The site on Staphylococcus aureus glycerol-3-phosphate cytidylyltransferase poses a problem of mixed chemistry. Acids and lysines lie among histidine, glutamine and tryptophan side chains on helices and loops, so a binder has to cover nonpolar surface without stranding polar groups.

Target: MKRVITYGTYDLLHYGHIELLRRAREMGDYLIVALSTDEFNQIKHKKSYYDYEQRKMMLESIRYVDLVIPEKGWGQKEDDVEKFDVDVFVMGHDWEGEFDFLKDKCEVIYLKRTEGISTTKIKQELYGKDAK

Starting antibody Fv: VH: EVQLVQSGAEVKKPGSSVKVSCKASGGTFRNLYISWVRQAPGQGLEWMGAIIVKSGRTNYAQKFQGRVTITADESTSTAYMELSSLRSEDTAVYYCARMDYDEDAVIYWGQGTLVTVSS VL: NFMLTQPHSVSESPGKTVTISCTRSSGKIGLESVQWYQQRPGSAPTTVIYESDKRASGVPDRFSGSIDSSSNSASLTISGLKTEDEADYYCQSVDPITEYEVFGGGTKLTVL

Predicted structure:
């Protein structure tokens, strides 16, 4: 079994999220998504529209996702890779280089985002600038 | 309306402790992230630590580890910051600031509390 | 651990545009939210920008925040500068490793 892990908030799921998860799943046989808790988002000064349990339910409904675990802090990534015998660590390309310290434990891959889509852009197009 | 109201100015001797209160109104106190930041005269903002009220989880800047204690009392909707073993360089305005889980990610600041440490 | 570096002071005339930079010393800026605070003399800070580019309620649309990956910096831009904008401005972000809040050194904006 080739295990893949990726991390994120995954709020207001859109096509770009699904495409990222599909591509991550194709790199192995089992995809783990570590999903940011509301507490961790607070620490990061970040607010999601859906709470953790709602975002978890949505991710668990996606055919590409095999397991959802909580992301409670930055420092858990090395422990997660070891605990779950992760073969491939995947993040979006904006993170390029930031997780290279994991390369001695697993393959580290940065995926380019689907162009022209983000939760922020969708909100702006539906509600205009400064929409909350 | 979101507000943070802090206790009044204090004058302290070196070696003593100070406990600054920060009373929150508006929103739901349990859902707050409360941060403590100080500003020495003519200086910038310096983070001291924070608390997540719901869990009681605290985090302290390394400089203040062992001297600062941050607490929250849900029954009075009040957070506290206690700084011990005061020195003259601890003379500053102490601010509490909040982020409300139920609102956007905007930080709201208290009015500040001047703590003067002198012999 | 990283630092956020701001110019000590900037000045510009009313009606013009000013940009205040906030440069991150290590690691990539903008992966974590960047906040901008305004502090008038004798007053507490107030939030003008949160989540890197969103205006806090009541902040005029002439205030904007942005990220420049090539210079590893965030910017606060104030167009149509008014005398009431004269204040100290601080950027802030969270260090994901320590979970510490990191403040820039502050920039004194003078409107001449």
């Amino acid at each position: 079994m080739k295990r893949v892990i990726t991390y994120g908030t995954y709020d207001l799921l859109h096509y770009g999220h699904i495409e990222l998860l599909r591509r991550a799943r194709e790199m192995g046989d089992y995809l783990i998504v570590a999903l940011s808790t509301d507490e961790f988002n607070q620490i990061k000064h970040k607010k999601s529209y859906y709470d953790y349990e709602q975002r978890k339910m949505m991710l668990e409904s996606i055919r590409y996702v095999d397991l959802v675990i909580p992301e409670k802090g930055w420092g858990q990534k090395e422990d997660d890779v070891e605990k779950f015998d992760v073969d491939v660590f995947v993040m979006g390309h904006d993170w390029e280089g930031e997780f290279d310290f994991l390369k001695d434990k697993c393959e580290v891959i940065y995926l380019k985002r689907t162009e022209g889509i983000s939760t922020t852009k969708i909100k702006q197009e539906l509600y205009g600038k400064d929409a909350k | 309306e979101v507000q943070l109201v802090q206790s009044g100015a204090e004058v302290k001797k070196p070696g003593s402790s100070v406990k600054v209160s920060c009373k929150a109104s508006g929103g739901t106190f349990r859902n707050l992230y409360i941060s403590w930041v100080r500003q020495a005269p003519g200086q910038g903002l310096e983070w001291m630590g924070a608390i997540i009220v719901k869990s009681g989880r605290t985090n302290y800047a390394q400089k203040f580890q062992g001297r600062v204690t941050i607490t929250a009392d849900e029954s009075t909707s009040t957070a506290y910051m206690e700084l011990s073993s005061l020195r003259s360089e601890d003379t500053a305005v102490y601010y509490c600031a909040r982020m409300d889980y139920d609102e956007d990610a905007v930080i709201y600041w208290g009015q500040g509390t001047l703590v003067t440490v002198s012999s | 651990n990283f630092m956020l570096t701001q110019p000590h002071s900037v000045s510009e005339s009313p009606g013009k545009t000013v940009t205040i930079s906030c440069t991150r010393s290590s690691g990539k800026i903008g992966l974590e939210s960047v906040q901008w605070y305004q502090q008038r003399p004798g007053s507490a800070p107030t939030t003008v920008i949160y989540e890197s580019d969103k205006r806090a309620s009541g902040v005029p649309d002439r205030f904007s925040g942005s990220i420049d990956s090539s210079s590893n910096s965030a910017s606060l831009t104030i167009s149509g500068l008014k005398t009431e904008d004269e204040a100290d401005y601080y950027c802030q972000s969270v260090d994901p490793i320590t979970e510490y809040e990191v403040f820039g050194g502050g920039t004194k904006l003078t409107v001449l």

Every structure here is a model, and every effect on binding is predicted by scoring it, not measured. Numbering is sequential along each chain, and residues without a heavy-chain or light-chain label are the target's. Each step modifies the incumbent, the best design so far.

The first step pairs heavy-chain R57H in CDR-H2 with light-chain R55H in CDR-L2. The former arginine grazes I43 and K72, and the latter forms a salt bridge with D130. Predicted binding is weaker, so the starting design stays. Heavy-chain H57 only brushes I43, while light-chain H55 hydrogen-bonds to K132 through its own backbone. Losing the salt bridge may be the cost, though neither replacement is tested alone.

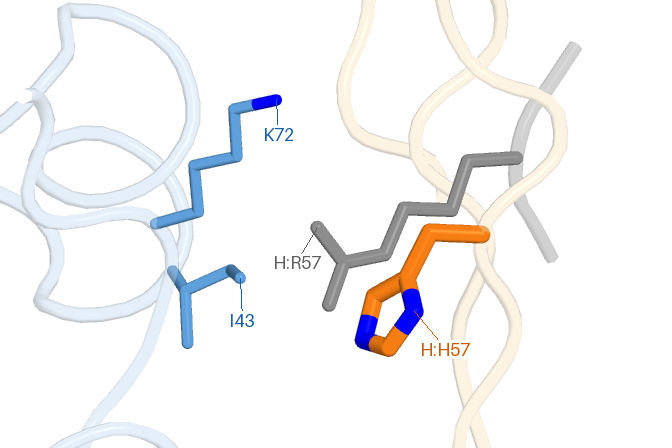
Heavy-chain R57H, with the old side chain gray, the new one orange, and target I43 and K72 blue. In every panel, a dashed line is a polar contact in that particular model; the discussion ignores those that don't recur across predictions.

Next come heavy-chain Y101S and I107Q, both in CDR-H3. The tyrosine hydrogen-bonds to D38 and lies against D38 and Q42, while the isoleucine rests on H45. The pair is superior by the score and becomes the incumbent. Serine only skims Q42 and K47, glutamine keeps the H45 contact, and heavy-chain A105 also settles against H45. Less bulk in the loop or more polar surroundings for the histidine could explain the gain, but the credit is joint.

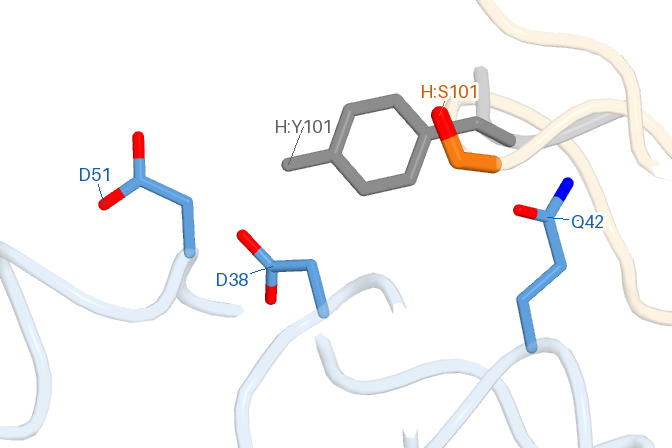
Heavy-chain Y101S with target D38, Q42 and D51.

Heavy-chain Y33T replaces a CDR-H1 ring that leans on Q42 and I43 in a target helix. The result is a predicted loss, and tyrosine stays. Threonine hydrogen-bonds to Q42 but gives up the packing, which suggests that covering this helix is worth more than a small polar contact.

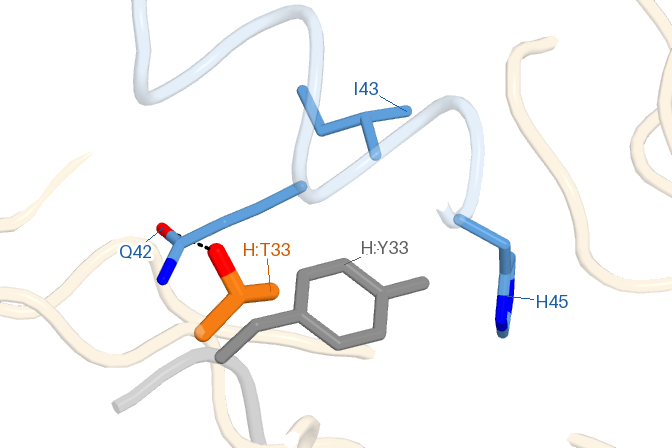
Heavy-chain Y33T with target Q42, I43 and H45.

Heavy-chain Q107V puts a short, nonpolar side chain where glutamine lies against H45. The score is essentially unchanged, and the incumbent keeps glutamine. Valine hardly reaches H45, so close contact from this position seems dispensable in this background.

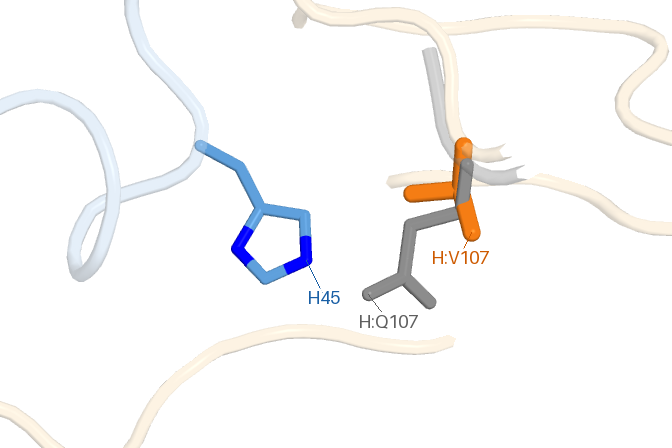
Heavy-chain Q107V beside target H45.

In CDR-H2, heavy-chain S55K lengthens a residue that only brushes E39. By the model, the variant is about as likely to bind, and it is not adopted. Lysine lies against E39 and forms a salt bridge with it. The costs of desolvating the charges and ordering a flexible side chain may cancel the attraction.

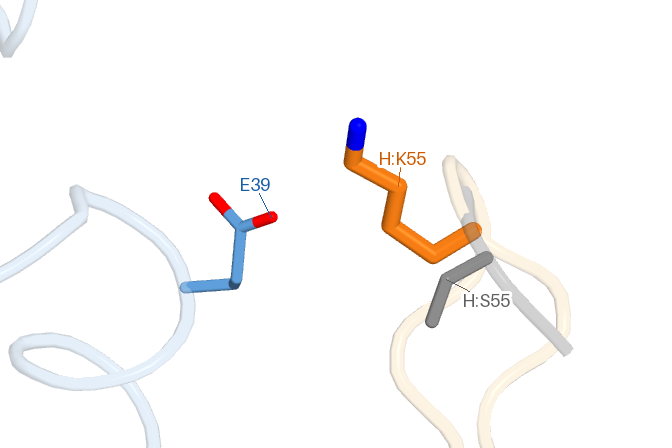
Heavy-chain S55K beside target E39.

The next step combines heavy-chain Y33R with light-chain V94Q in CDR-L3. The tyrosine covers Q42 and I43, and the valine sits at the fringe of I43 and H45. Predicted binding is far weaker, and both are dropped. Arginine still covers Q42 and I43, and glutamine meets H45 and hydrogen-bonds to the K44 backbone, but light-chain S33 loses its bond to the H45 backbone. A partly buried charge or crowding near H45 could be responsible; the effects cannot be separated.

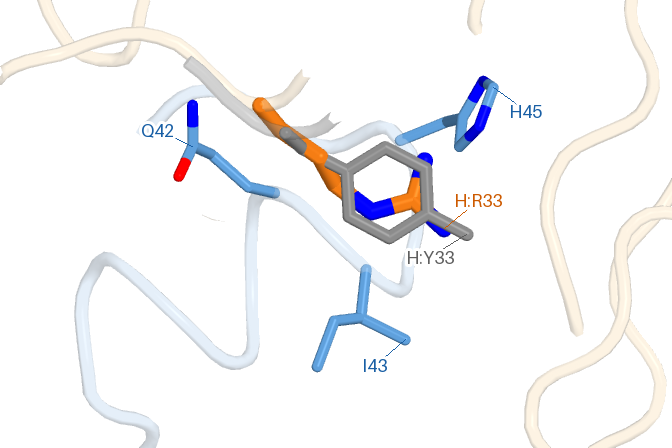
Heavy-chain Y33R with target Q42, I43 and H45.

Heavy-chain A105S adds a hydroxyl to a CDR-H3 methyl group that nestles against H45 and K46. It is inferior by the score, so alanine remains. Serine keeps both contacts and adds a hydrogen bond to the H45 backbone, while heavy-chain Q107 loses its packing against H45. The new bond may not repay taking the hydroxyl out of water.

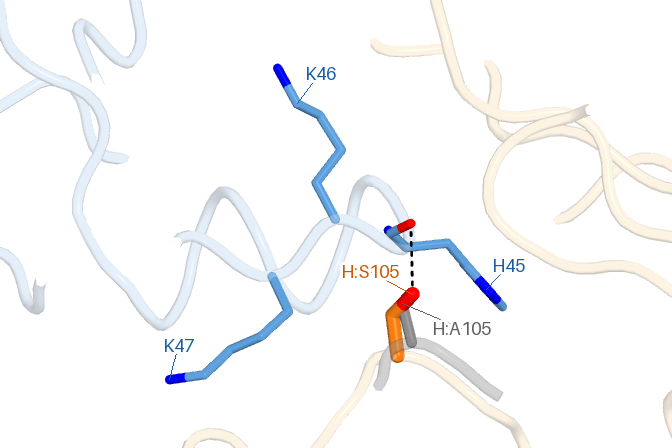
Heavy-chain A105S with target H45, K46 and K47.

Heavy-chain M99Q alters a CDR-H3 methionine that touches Q42 and H45 and hydrogen-bonds to Q42 through its own backbone. This brings a predicted gain and is carried forward. Glutamine keeps the backbone bond and the packing against Q42, and adds a hydrogen bond to that residue's backbone. An amide of similar reach probably satisfies a polar group that methionine could only cover.

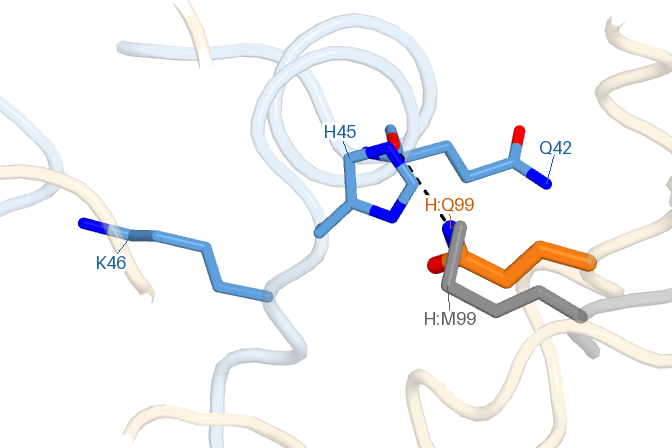
Heavy-chain M99Q with target Q42, H45 and K46.

Light-chain E101D shortens a CDR-L3 acid that hydrogen-bonds to H45. Predicted binding is stronger, and the replacement joins the incumbent. Aspartate preserves the bond and also sits against the histidine. The shorter side chain plausibly gives a snugger fit with less flexibility to lose.

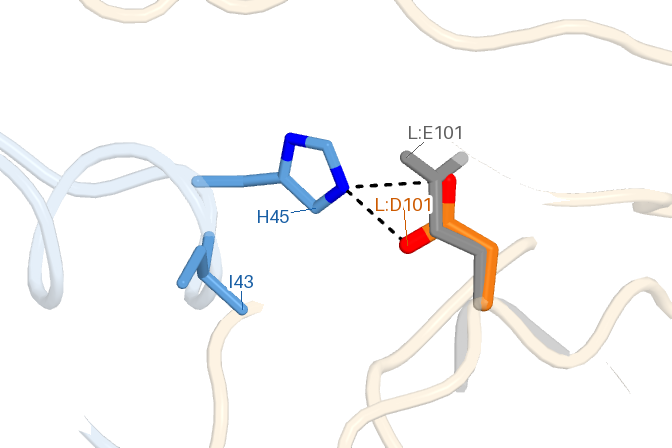
Light-chain E101D with target I43 and H45.

Heavy-chain D104Y changes a CDR-H3 residue with no lasting contact on the target. By the model, this design is less likely to bind, and it is set aside. Tyrosine touches and hydrogen-bonds to K132, but heavy-chain R57 loses its hold on K72 and the G73 backbone. The new contact may come at the expense of better ones elsewhere.

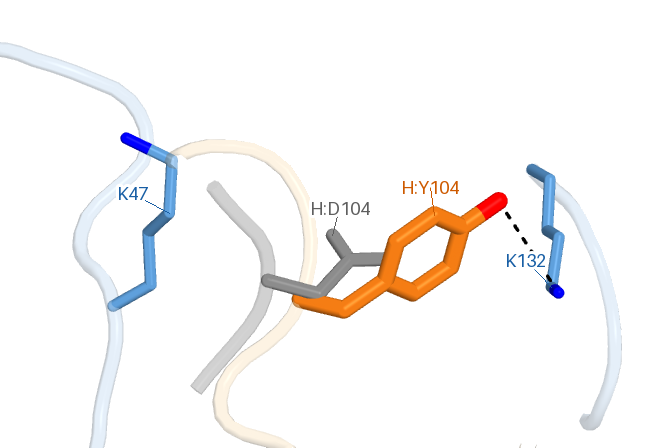
Heavy-chain D104Y with target K47 and K132.

Heavy-chain Y33L revisits the tyrosine, which now touches W74 as well as Q42 and I43. Predicted binding holds level, and the incumbent stands. Leucine covers Q42 and I43 without reaching W74. Set beside threonine and arginine, this suggests that the position needs uncharged, largely nonpolar bulk more than a ring as such.

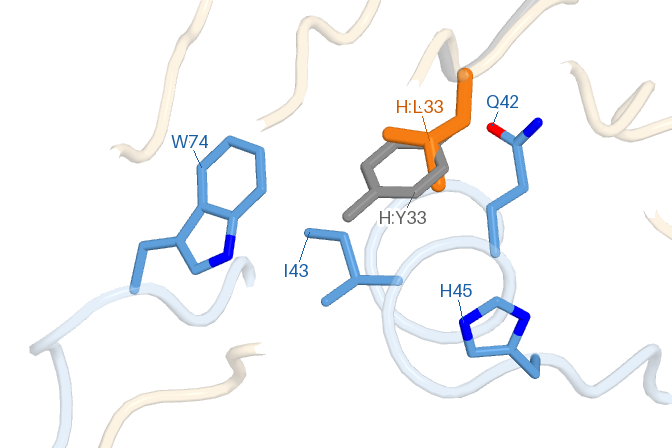
Heavy-chain Y33L with target Q42, I43, H45 and W74.

In CDR-H1, heavy-chain N31T replaces a residue whose backbone hydrogen-bonds to Q42. There is no clear predicted gain or loss, and asparagine is retained. Threonine makes the same bond, presumably because it does not depend on the side chain.

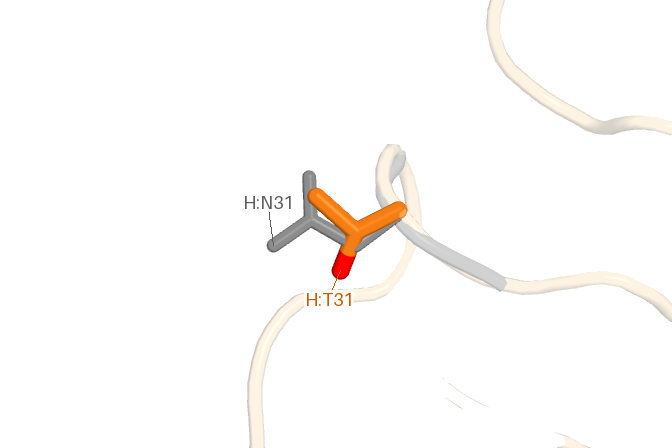
Close-up of heavy-chain N31T.

Heavy-chain S101Y and A105L are then made together. The serine touches Q42 and bonds to K47 through its own backbone, and the alanine rests on H45 and K46. The pair is inferior by the score and is not kept. Tyrosine lies against E39 and Q42 without the K47 bond, leucine shifts toward K46 and K47, and heavy-chain Q107 lets go of H45. Added bulk may displace the loop, although this step cannot say which replacement matters.

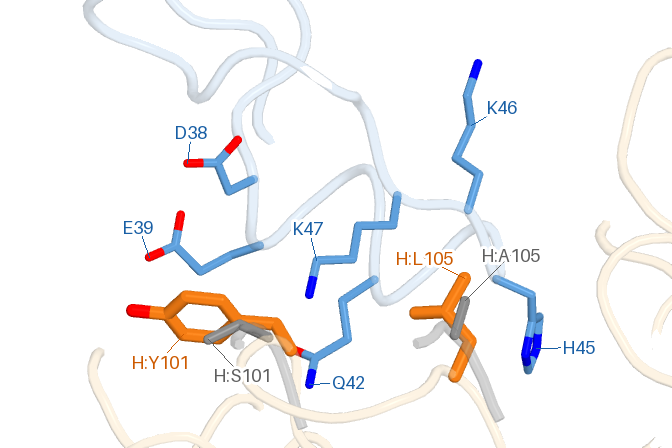
Heavy-chain S101Y and A105L with target E39, Q42, H45, K46 and K47.

Heavy-chain Q99V removes an amide that now hydrogen-bonds to H45 and the Q42 backbone. A large predicted loss follows, so glutamine stays. Valine touches Q42 and keeps the bond made by its own backbone, but the side-chain bonds vanish, and heavy-chain Y33 and I52 lose contact with W74. Together with the methionine comparison, this points to a need for both reach and polarity.

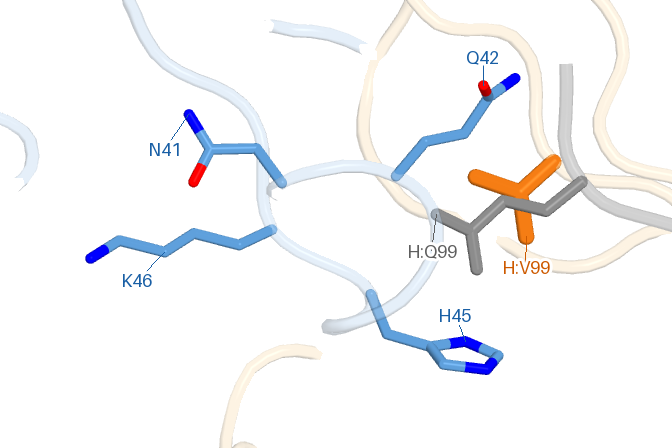
Heavy-chain Q99V with target N41, Q42, H45 and K46.

Heavy-chain A105L is now tried alone, enlarging the methyl group that meets H45 and K46. Predicted binding is weaker, and the incumbent is unchanged. Leucine touches H45, K46 and K47, yet heavy-chain CDR-H2 loses contacts with E39, K72 and G73. Since serine also loses, the position appears to suit something both small and nonpolar. The earlier paired loss therefore cannot be pinned on heavy-chain S101Y.

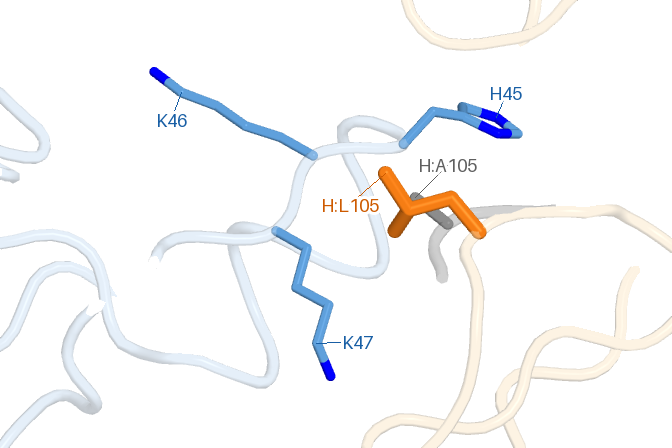
Heavy-chain A105L with target H45, K46 and K47.

Heavy-chain T28N changes a CDR-H1 residue that makes no consistent contact with the target. The two designs score about alike, and threonine remains. Asparagine finds no partner either, which likely explains the indifference.

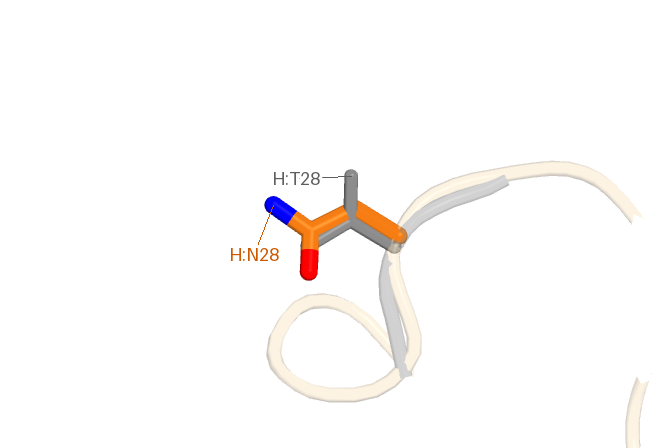
Close-up of heavy-chain T28N.

Light-chain P96R replaces a CDR-L3 proline that rests on W95. The model finds the variant less likely to bind, so proline is kept. Arginine lies against W74 and forms a salt bridge with E98, while the W95 contact goes and heavy-chain Y33 and I52 come off W74. It may compete with them for that tryptophan, and removing proline may also loosen the loop.

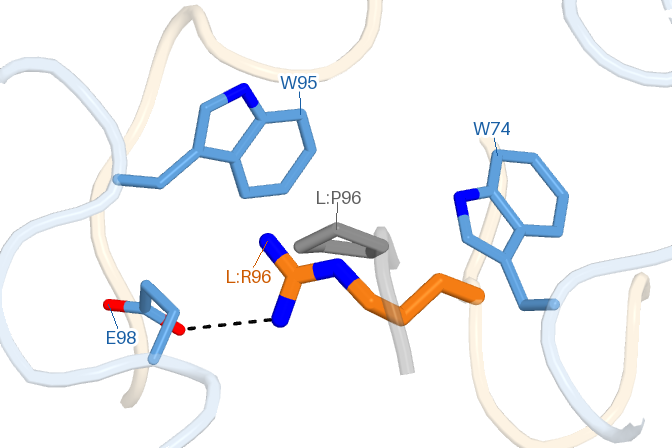
Light-chain P96R with target W74, W95 and E98.

The best design overall carries heavy-chain M99Q, Y101S and I107Q with light-chain E101D. It is far superior to the start by the score, and its interface is modelled with confidence.

Final design: VH: EVQLVQSGAEVKKPGSSVKVSCKASGGTFRNLYISWVRQAPGQGLEWMGAIIVKSGRTNYAQKFQGRVTITADESTSTAYMELSSLRSEDTAVYYCARQDSDEDAVQYWGQGTLVTVSS VL: NFMLTQPHSVSESPGKTVTISCTRSSGKIGLESVQWYQQRPGSAPTTVIYESDKRASGVPDRFSGSIDSSSNSASLTISGLKTEDEADYYCQSVDPITEYDVFGGGTKLTVL

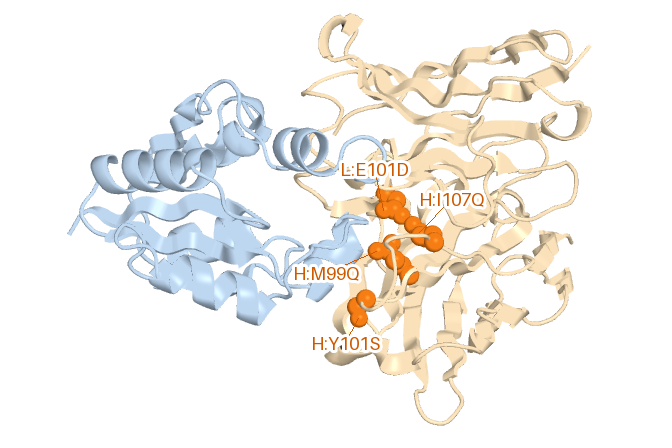
The final complex, with the target pale blue, the binder pale orange, and side chains that differ from the start as orange spheres.

The predictions favor a binder that surrounds Q42 and H45 with well-placed polar groups: glutamine at heavy-chain 99 to reach both, and aspartate at light-chain 101 against the histidine. Around these, they favor tyrosine or leucine at heavy-chain 33 over Q42 and I43, alanine at heavy-chain 105 against H45 and K46, and proline over arginine at light-chain 96 beside W95. Heavy-chain S101 and Q107 are supported as a pair, though valine does about as well at the latter position.

They disfavor a small polar residue at heavy-chain 33, a short nonpolar one at heavy-chain 99, and a hydroxyl or extra bulk at heavy-chain 105. The paired replacements of heavy-chain Y33R with light-chain V94Q, and heavy-chain R57H with light-chain R55H, are also predicted losses. An added salt bridge or hydrogen bond is no guarantee of a predicted gain, especially when contacts with the loop from K72 to W74 are lost in exchange.